The target was a DUF47 family protein from Chlorobiaceae bacterium, possibly a single domain of it: MRANDLIKTIGNVIVEVDVIRSSLGRNTSDRVHLDNVRDELDTCQRKIVRSFIDENTEDFKKHAAALKEVDKELCRTIDDMKKLTETLANLDRFVSAVGKIVALIV

The starting nanobody, numbered sequentially along its chain, was: EVQLVESGGGLVQPGGSLRLSCAASGGTLSSRLVGWFRQAPGKEREFVAAIYPSSGNTAYADSVKGRFTISADNSKNTAYLQMNSLKPEDTAVYYCAKFSGFSDVDWGQGTLVTVSS

In silico complex, binder last:
């Protein structure tokens, strides 16, 4: 996974988060959770777009592989509102994985 | 892969309406999520509207709620964006996108919408 692929993936997850949170009433705990996820992902994406990350380091490869695995689980659950609790957990894992990559910015 | 072609853009006065179309070929729109995005001059691309074609569930950016309506016609393999009460701030190139997975997204070429008196 290259940094440009990561930027696109984050953007696509933000779109899916926007879809879900638009269907939930404001001030519900799940809506607040999604709003926070959306804000964090937007911040992380902006940092990656405006920075340099060395894609050849073992740390980048490790965290990119972990993100790819979380991405598969998120894709499996995000379409089904009956699995919202699992989707929120997967979104938290996705945010965490993105944050570890952001930490590699010099 | 799936090819998307947007159409229906043009010049319209404030308060007017346009209907954008996003026709898919080489695959179906009914797989996951179809979205509309726009990019105004000097700005980043932003989310406008999305639909899950199989369930009909929709979502809209706050700036367009009540004015824009996304829909899909699976028999024509086409998604639509009905834009009413258009404002100069809606001026942008409008893109449709089909999401098959987070790393598997197909984009159209864009169609220009200009709202000016």
């Amino acid at each position: 996974m290259r940094a440009n692929d990561l930027i696109k993936t984050i953007g696509n997850v933000i779109v899916e988060v926007d879809v879900i949170r638009s269907s939930l009433g404001r001030n519900t705990s799940d809506r607040v959770h999604l709003d926070n996820v959306r804000d964090e992902l937007d911040t992380c994406q902006r940092k990656i777009v405006r920075s340099f990350i060395d894609e050849n380091t073992e740390d980048f490869k490790k965290h990119a592989a972990a993100l790819k695995e979380v991405d598969k689980e998120l894709c499996r659950t995000i379409d089904d509102m009956k699995k919202l609790t699992e989707t929120l957990a997967n979104l938290d894992r996705f945010v965490s994985a993105v944050g570890k990559i952001v930490a590699l910015i010099v | 892969e799936v090819q998307l072609v947007e159409s229906g853009g043009g010049l319209v006065q404030p308060g007017g309406s346009l209907r954008l179309s996003c026709a898919a070929s080489g695959g179906t729109l009914s797989s996951r999520l179809v979205g509309w995005f726009r990019q105004a001059p000097g700005k980043e691309r932003e989310f406008v509207a999305a639909i899950y074609p199989s369930s009909g569930n929709t979502a809209y950016a706050d700036s367009v709620k009540g004015r824009f309506t996304i829909s899909a016609d699976n028999s024509k393999n086409t998604a639509y964006l009905q834009m009413n009460s258009l404002k100069p701030e809606d001026t942008a190139v409008y893109y449709c996108a089909k999401f098959s997975g987070f790393s598997d997204v197909d984009w159209g070429q864009g169609t220009l919408v200009t709202v000016s008196s």

All structures and all effects on binding were computed, and none came from experiment.

The first variant, Phe99Gly in the nanobody's CDR3, was predicted to bind worse than the starting design. Phe99 had rested against Asn12 and Val15 on a target helix, and with glycine the complex could not be modelled reliably. Glycine removes the ring and loosens the backbone, either of which may have unsettled the loop. The starting sequence remained the working design.

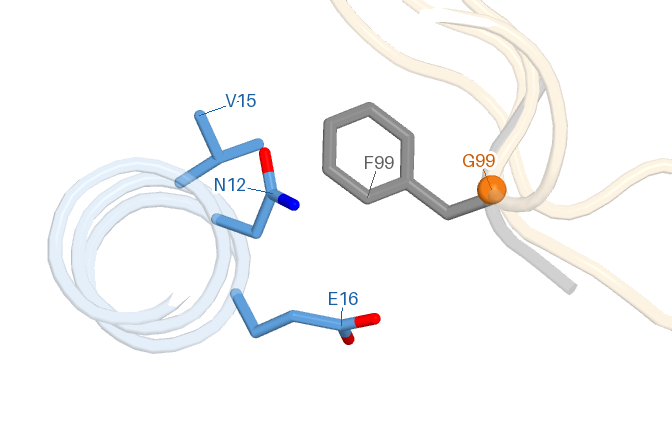
Phe99Gly laid onto the earlier design's pose near Asn12, Val15 and Glu16, with the old side chain gray, the new one orange and target residues blue. The close-ups each come from a single predicted structure, whose polar contacts are dashed; the discussion ignores those that don't recur across predictions.

Thr58Asn, in CDR2, was predicted to bind better and was adopted. Threonine had only grazed the target's Ser22, and asparagine made similarly faint contact with Ser22 and Val19. So small a difference at the edge of the interface did not explain the gain.

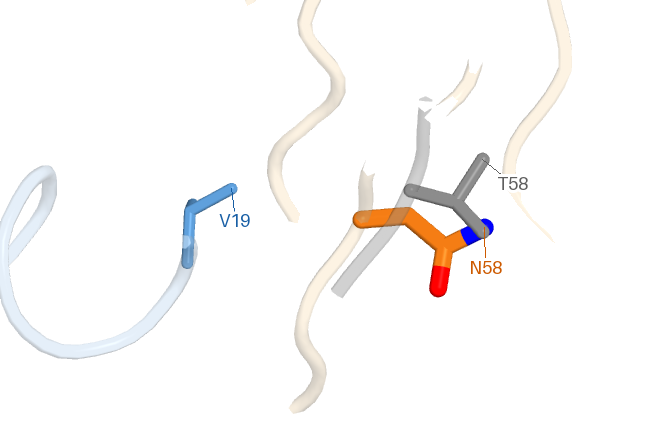
Thr58Asn beside the target's Val19.

The paired CDR3 changes Phe102Asn/Ser103Thr gave a variant predicted to bind better, which became the working design. Phe102 had lain against the target's Asn12, Val13, Glu16, Asp71, Leu74, Cys75 and Ile78, with a backbone hydrogen bond to Asn12. Asparagine kept that bond and gave up Leu74, Cys75 and Ile78, but formed hydrogen bonds to Glu16 and Asp71, including a backbone bond with the latter. Thr103 settled against the target's Thr9, which serine had only brushed, while the binder's Phe99 lost contact with Val15. An amide may suit these acidic neighbours better than a ring does, although the credit could not be divided between the changes.

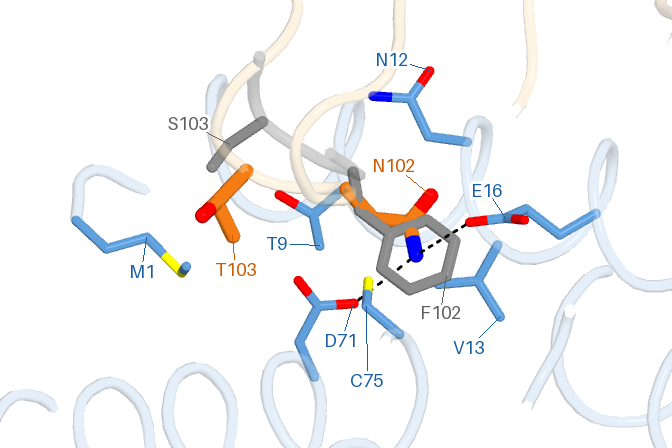
Phe102Asn/Ser103Thr among the target's Thr9, Asn12, Val13, Glu16, Asp71 and Cys75.

With Asn102Glu, the nanobody was predicted to bind far worse, and no dependable arrangement of the complex emerged. Asparagine had been hydrogen-bonded to the target's Glu16 and Asp71. Glutamate is longer, normally cannot donate a side-chain hydrogen bond and would probably be repelled by both carboxylates. Asn102 was retained.

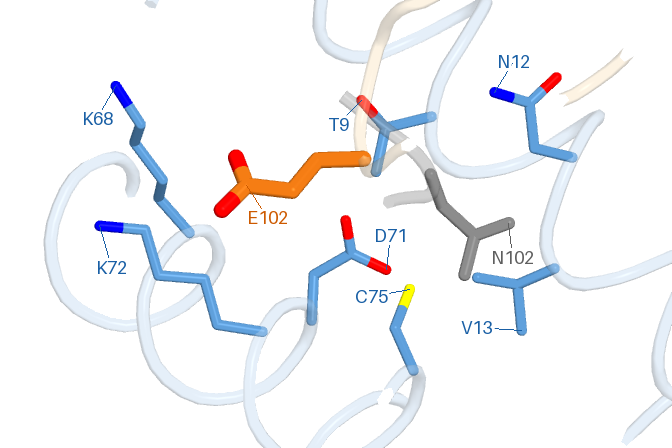
Asn102Glu near the target's Asn12, Val13, Lys68, Asp71 and Cys75.

Tyr52Arg, in CDR2, was predicted to bind better and was carried forward. Tyrosine had hydrogen-bonded to the target's Glu16 and leaned on Val19 and Asp79. Arginine formed salt bridges with both Glu16 and Asp79, linking the helix to a target loop. In CDR1, the binder's Arg32 regained a salt bridge and close contact with Asp79, and Leu33 regained Val19, although Asn102 lost its hydrogen bond to Glu16. A long, positively charged side chain appeared well matched to this acidic patch.

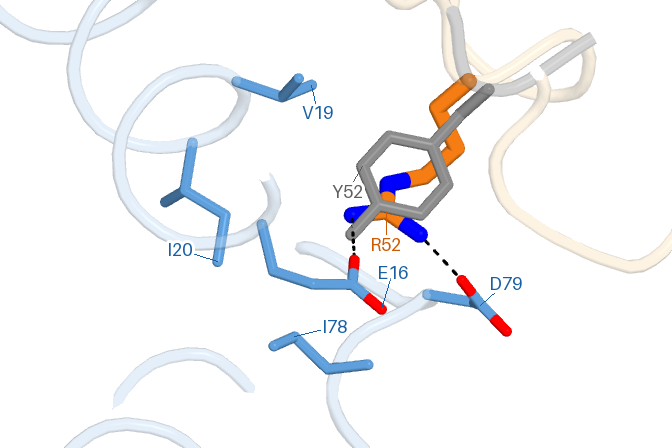
Tyr52Arg with the target's Glu16, Val19, Ile20, Ile78 and Asp79.

The reversion Asn58Thr was predicted to bind about as well as the working design, which kept its asparagine. In this background, either residue made a backbone hydrogen bond to the target's Ser22. Such a bond need not depend on the side chain, and the earlier advantage of asparagine was not reproduced.

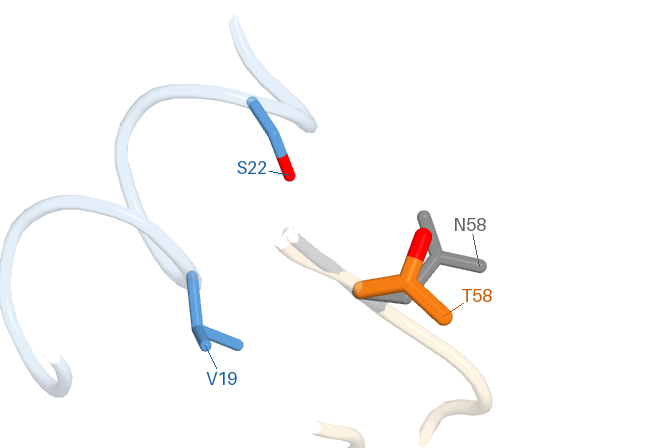
Asn58Thr next to the target's Val19 and Ser22.

A variant carrying Leu33Ile in CDR1 was predicted to bind worse and was set aside. Both isomers lay against the target's Glu16 and Val19, so the contacts offered no explanation. Isoleucine branches closer to the backbone, which may have made it a poorer fit despite equal size and similar hydrophobicity.

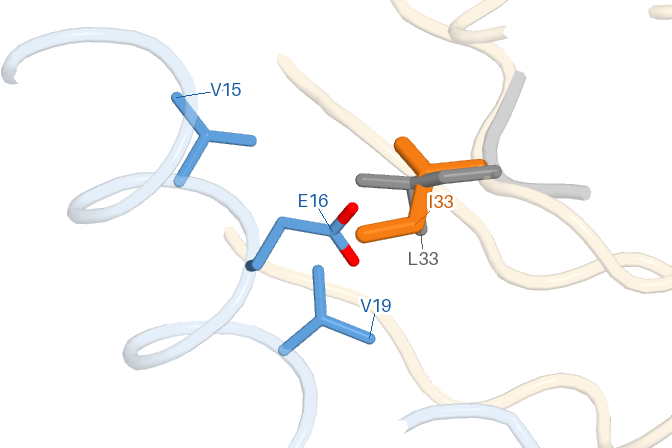
Leu33Ile facing the target's Val15, Glu16 and Val19.

Asn102Val was predicted to bind far worse, leaving the working design unchanged. Valine preserved the backbone hydrogen bond to the target's Asn12 and sat against Thr9, Val13, Asp71 and Cys75, but the side-chain and backbone bonds to Asp71 disappeared, as did contact with Glu16. Nonpolar contact from a small side chain apparently could not make up for leaving that carboxylate without its partner.

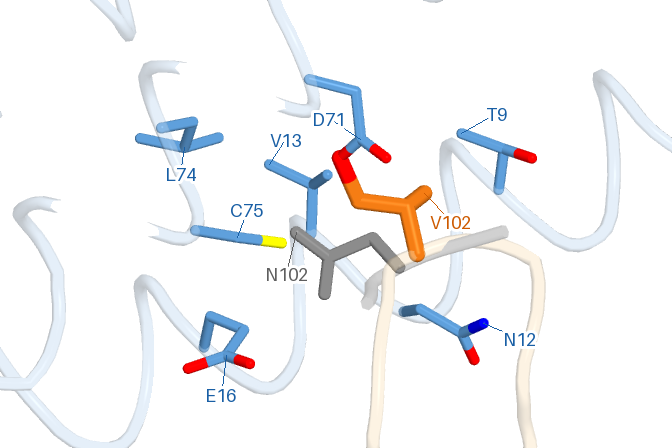
Asn102Val surrounded by the target's Thr9, Asn12, Val13, Glu16, Asp71 and Cys75.

For Ala59Gln, in CDR2, the prediction was again worse binding. Alanine had fitted against the target's Asp18 and Val19, whereas glutamine only skimmed Val19, Ile20 and Ser23, and the nanobody moved on the target. In its framework, Phe37 picked up Val15 and Val19, and Phe47 exchanged Val15 for Val19. Meanwhile Leu33 left Glu16, and Asn58 lost its backbone bond to Ser22. The longer side chain probably lacked room in the original arrangement, and alanine was kept.

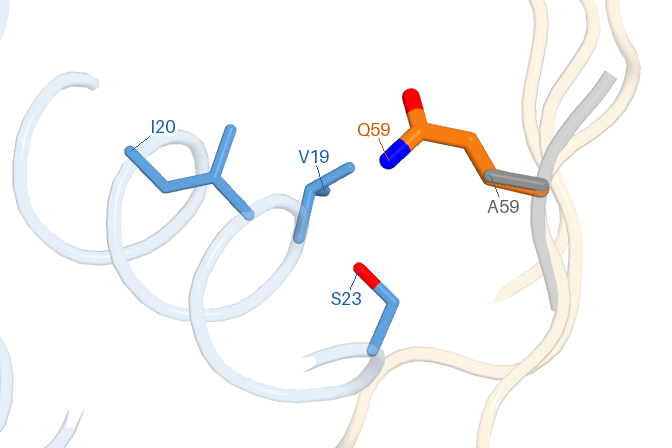
Ala59Gln near the target's Val19, Ile20 and Ser23, with the old binder laid onto the new pose.

The variant Arg52Glu/Phe99Tyr was predicted to bind far worse and was discarded. Its placement on the target was uncertain. Arg52 had bridged the target's Glu16 and Asp79, so reversing its charge would be expected to turn attraction into repulsion. Phe99 had by then been lying against Asn12, Val15 and Glu16, where an added hydroxyl might be hard to accommodate, but neither change was isolated.

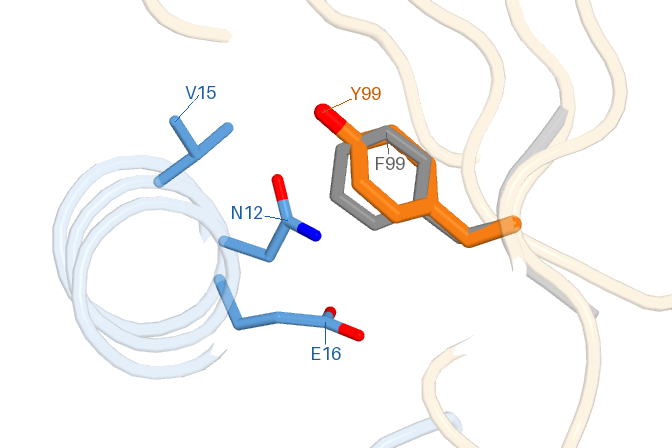
Phe99Tyr by the target's Asn12, Val15 and Glu16, with the variant laid onto the earlier design's pose.

Arg52Asn, made alone, was also predicted to bind far worse, so arginine stayed. The salt bridges to the target's Glu16 and Asp79 gave way to a glancing contact with Asp79. Asparagine can donate hydrogen bonds, but it is neutral and was probably too short to engage the carboxylates that tyrosine and arginine had reached.

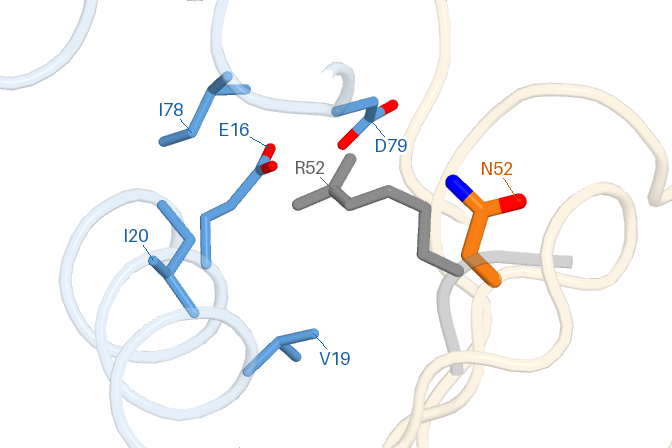
Arg52Asn opposite the target's Glu16, Val19 and Asp79.

Leu33Tyr produced a variant predicted to bind far worse, and it was dropped. Leucine had nestled against the target's Glu16 and Val19, but with tyrosine there was no trustworthy model of the complex. The larger, rigid ring may have crowded the helix or the binder's own neighbouring side chains.

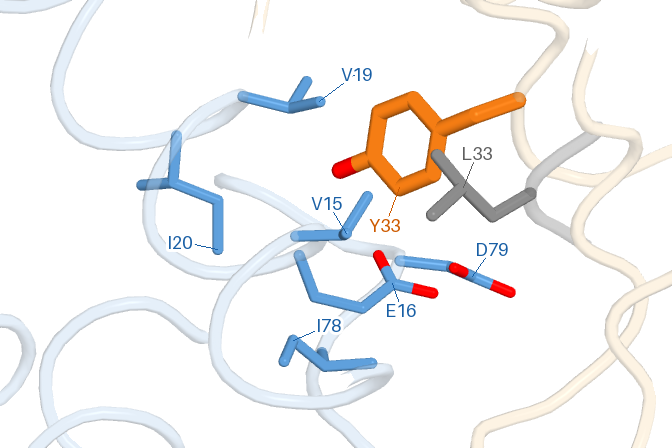
Leu33Tyr with the target's Val15, Glu16, Val19, Ile78 and Asp79.

Combining changes in CDR1 and CDR3, Leu33Ile/Thr103Asn was predicted to bind far worse and was not kept. The contacts of Leu33 with the target's Glu16 and Val19, and of Thr103 with Thr9, could no longer be assessed because the binding position was unresolved. Isoleucine alone had carried a smaller penalty, suggesting that Thr103Asn added to it in this combination, perhaps by removing a methyl group that suited Thr9.

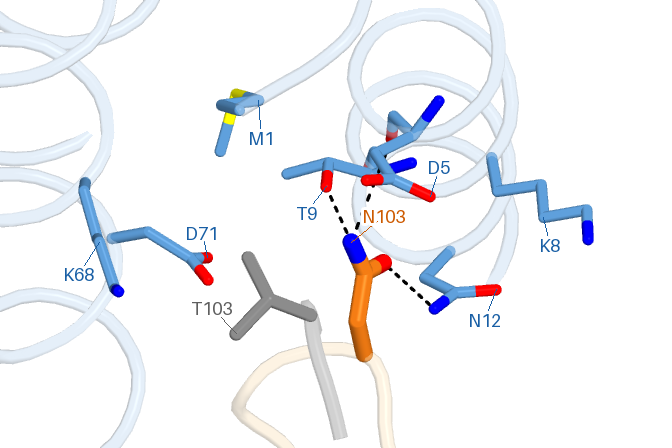
Thr103Asn near the target's Asp5, Lys8, Thr9 and Asn12.

Ser100Val, in CDR3, was predicted to bind better and entered the working design. Neither serine nor valine touched the target consistently, so direct contacts did not account for the improvement. Valine restricts the backbone more than serine does and might have steadied the loop that presents Phe99 and Asn102, although this remained conjecture.

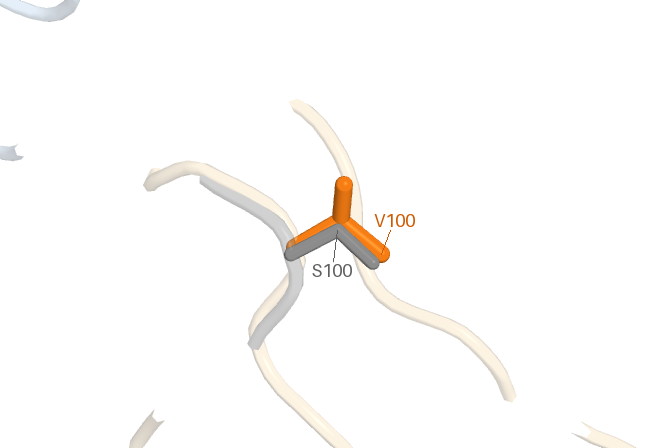
Ser100Val, with no target residue close enough to be drawn.

When Arg32Phe/Phe99Ala was introduced, the nanobody was predicted to bind far worse, and both changes were abandoned. No convincing complex was obtained. Arg32 had formed salt bridges with the target's Glu16 and Asp79, which phenylalanine cannot make, and alanine offers little of the surface that Phe99 had laid against Asn12, Val15 and Glu16. Either loss could have been responsible.

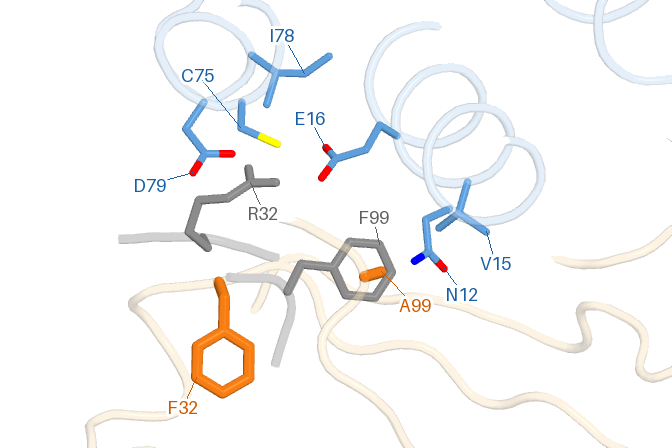
Arg32Phe/Phe99Ala with the target's Asn12, Val15, Glu16, Cys75 and Asp79.

Leu33Ile, now in the background containing Val100, was predicted to bind worse, and leucine was retained. Each side chain met the target's Val15, Glu16 and Val19. Contacts again failed to separate the isomers, but the repeated result supported the inference that side-chain shape mattered here.

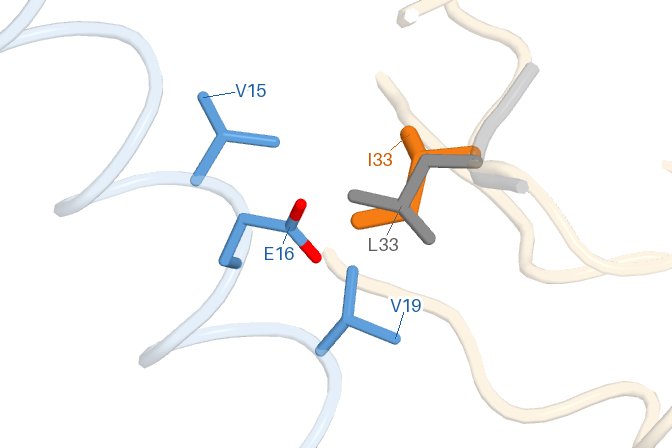
Leu33Ile against the target's Val15, Glu16 and Val19.

The Arg52Ala variant was predicted to bind far worse than the working design and did not replace it. Alanine merely brushed the target's Val19, and the salt bridges from this position to Glu16 and Asp79 vanished. The binder's Leu33 also lost Val15, and Asn102 lost its backbone bond to Asp71, suggesting that Arg52 had helped to hold the other loops in place.

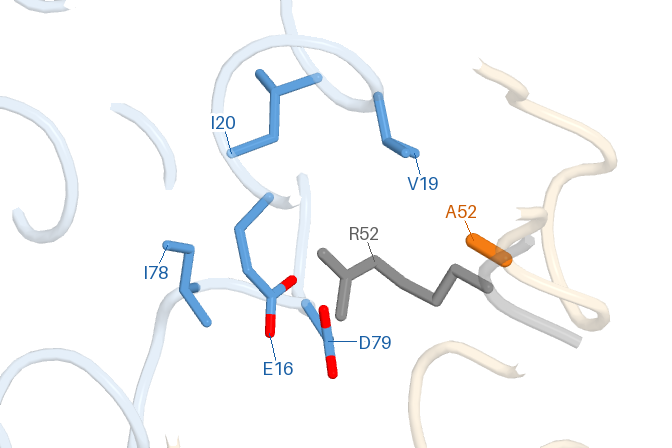
Arg52Ala across from the target's Glu16, Val19 and Asp79.

Leu33Pro was predicted to bind far worse and was rejected. Proline kept contact with the target's Glu16 but no longer reached Val15 or Val19. Although the binder's Asn57 gained contact with Val19, Arg32 lost its salt bridge to Asp79, and Asn102 lost its close fit against Asn12 and its backbone bond to Asp71. Proline's short ring and constrained backbone probably both reduced the hydrophobic contact and distorted CDR1.

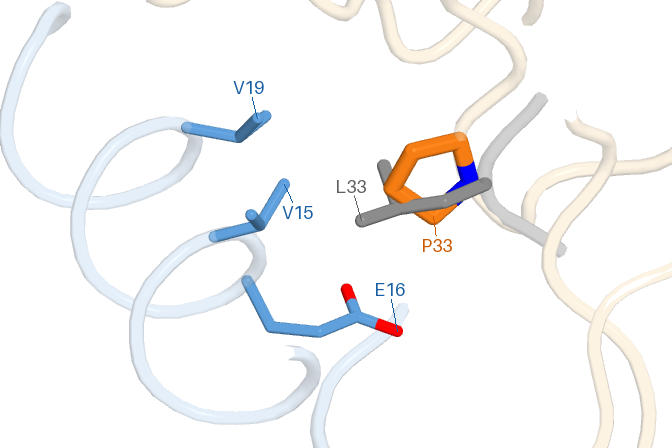
Leu33Pro beside the target's Val15, Glu16 and Val19.

The best design overall carried Tyr52Arg/Thr58Asn/Ser100Val/Phe102Asn/Ser103Thr. It was predicted to bind far better than the starting nanobody, and its interface was modelled with confidence. Its sequence was: EVQLVESGGGLVQPGGSLRLSCAASGGTLSSRLVGWFRQAPGKEREFVAAIRPSSGNNAYADSVKGRFTISADNSKNTAYLQMNSLKPEDTAVYYCAKFVGNTDVDWGQGTLVTVSS

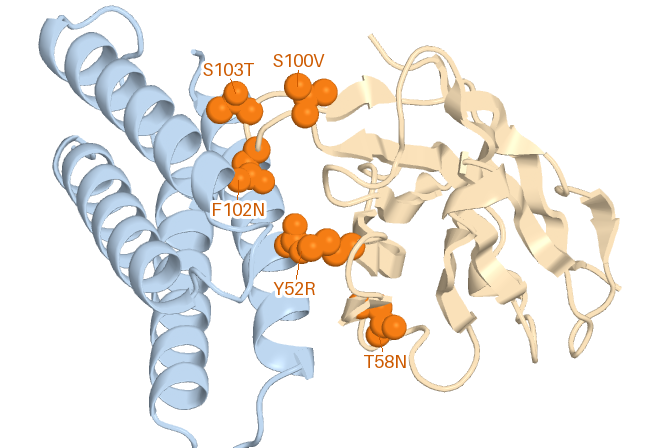
The whole final complex, with the target pale blue, the binder pale orange and the side chains that differ from the start as orange spheres.

Taken together, the predictions favored a binder that met the target's acidic residues with positive charge or hydrogen-bond donors, and its exposed valines with well-fitted hydrophobic groups. The target's Glu16 and Asp79 were best served by a long, basic side chain at position 52, alongside Arg32, which was never changed alone. Asp71 and Asn12 suited a small, neutral amide at 102, tested together with a threonine at 103 that lay against Thr9. The helical face bearing Val15 and Val19 favored leucine at 33, an aromatic ring at 99 and a small residue at 59, with framework Phe47 also covering Val15. Valine was preferred at 100 without a clear contact, and the choice between asparagine and threonine at 58 mattered little once Arg52 and Asn102 were present.

The predictions argued against acidic side chains facing the target's carboxylates, short residues at 52, valine at 102, glycine at 99 and glutamine's extra length at 59. At 33, they disfavored an aromatic ring, proline and even the modest reshaping of leucine into isoleucine.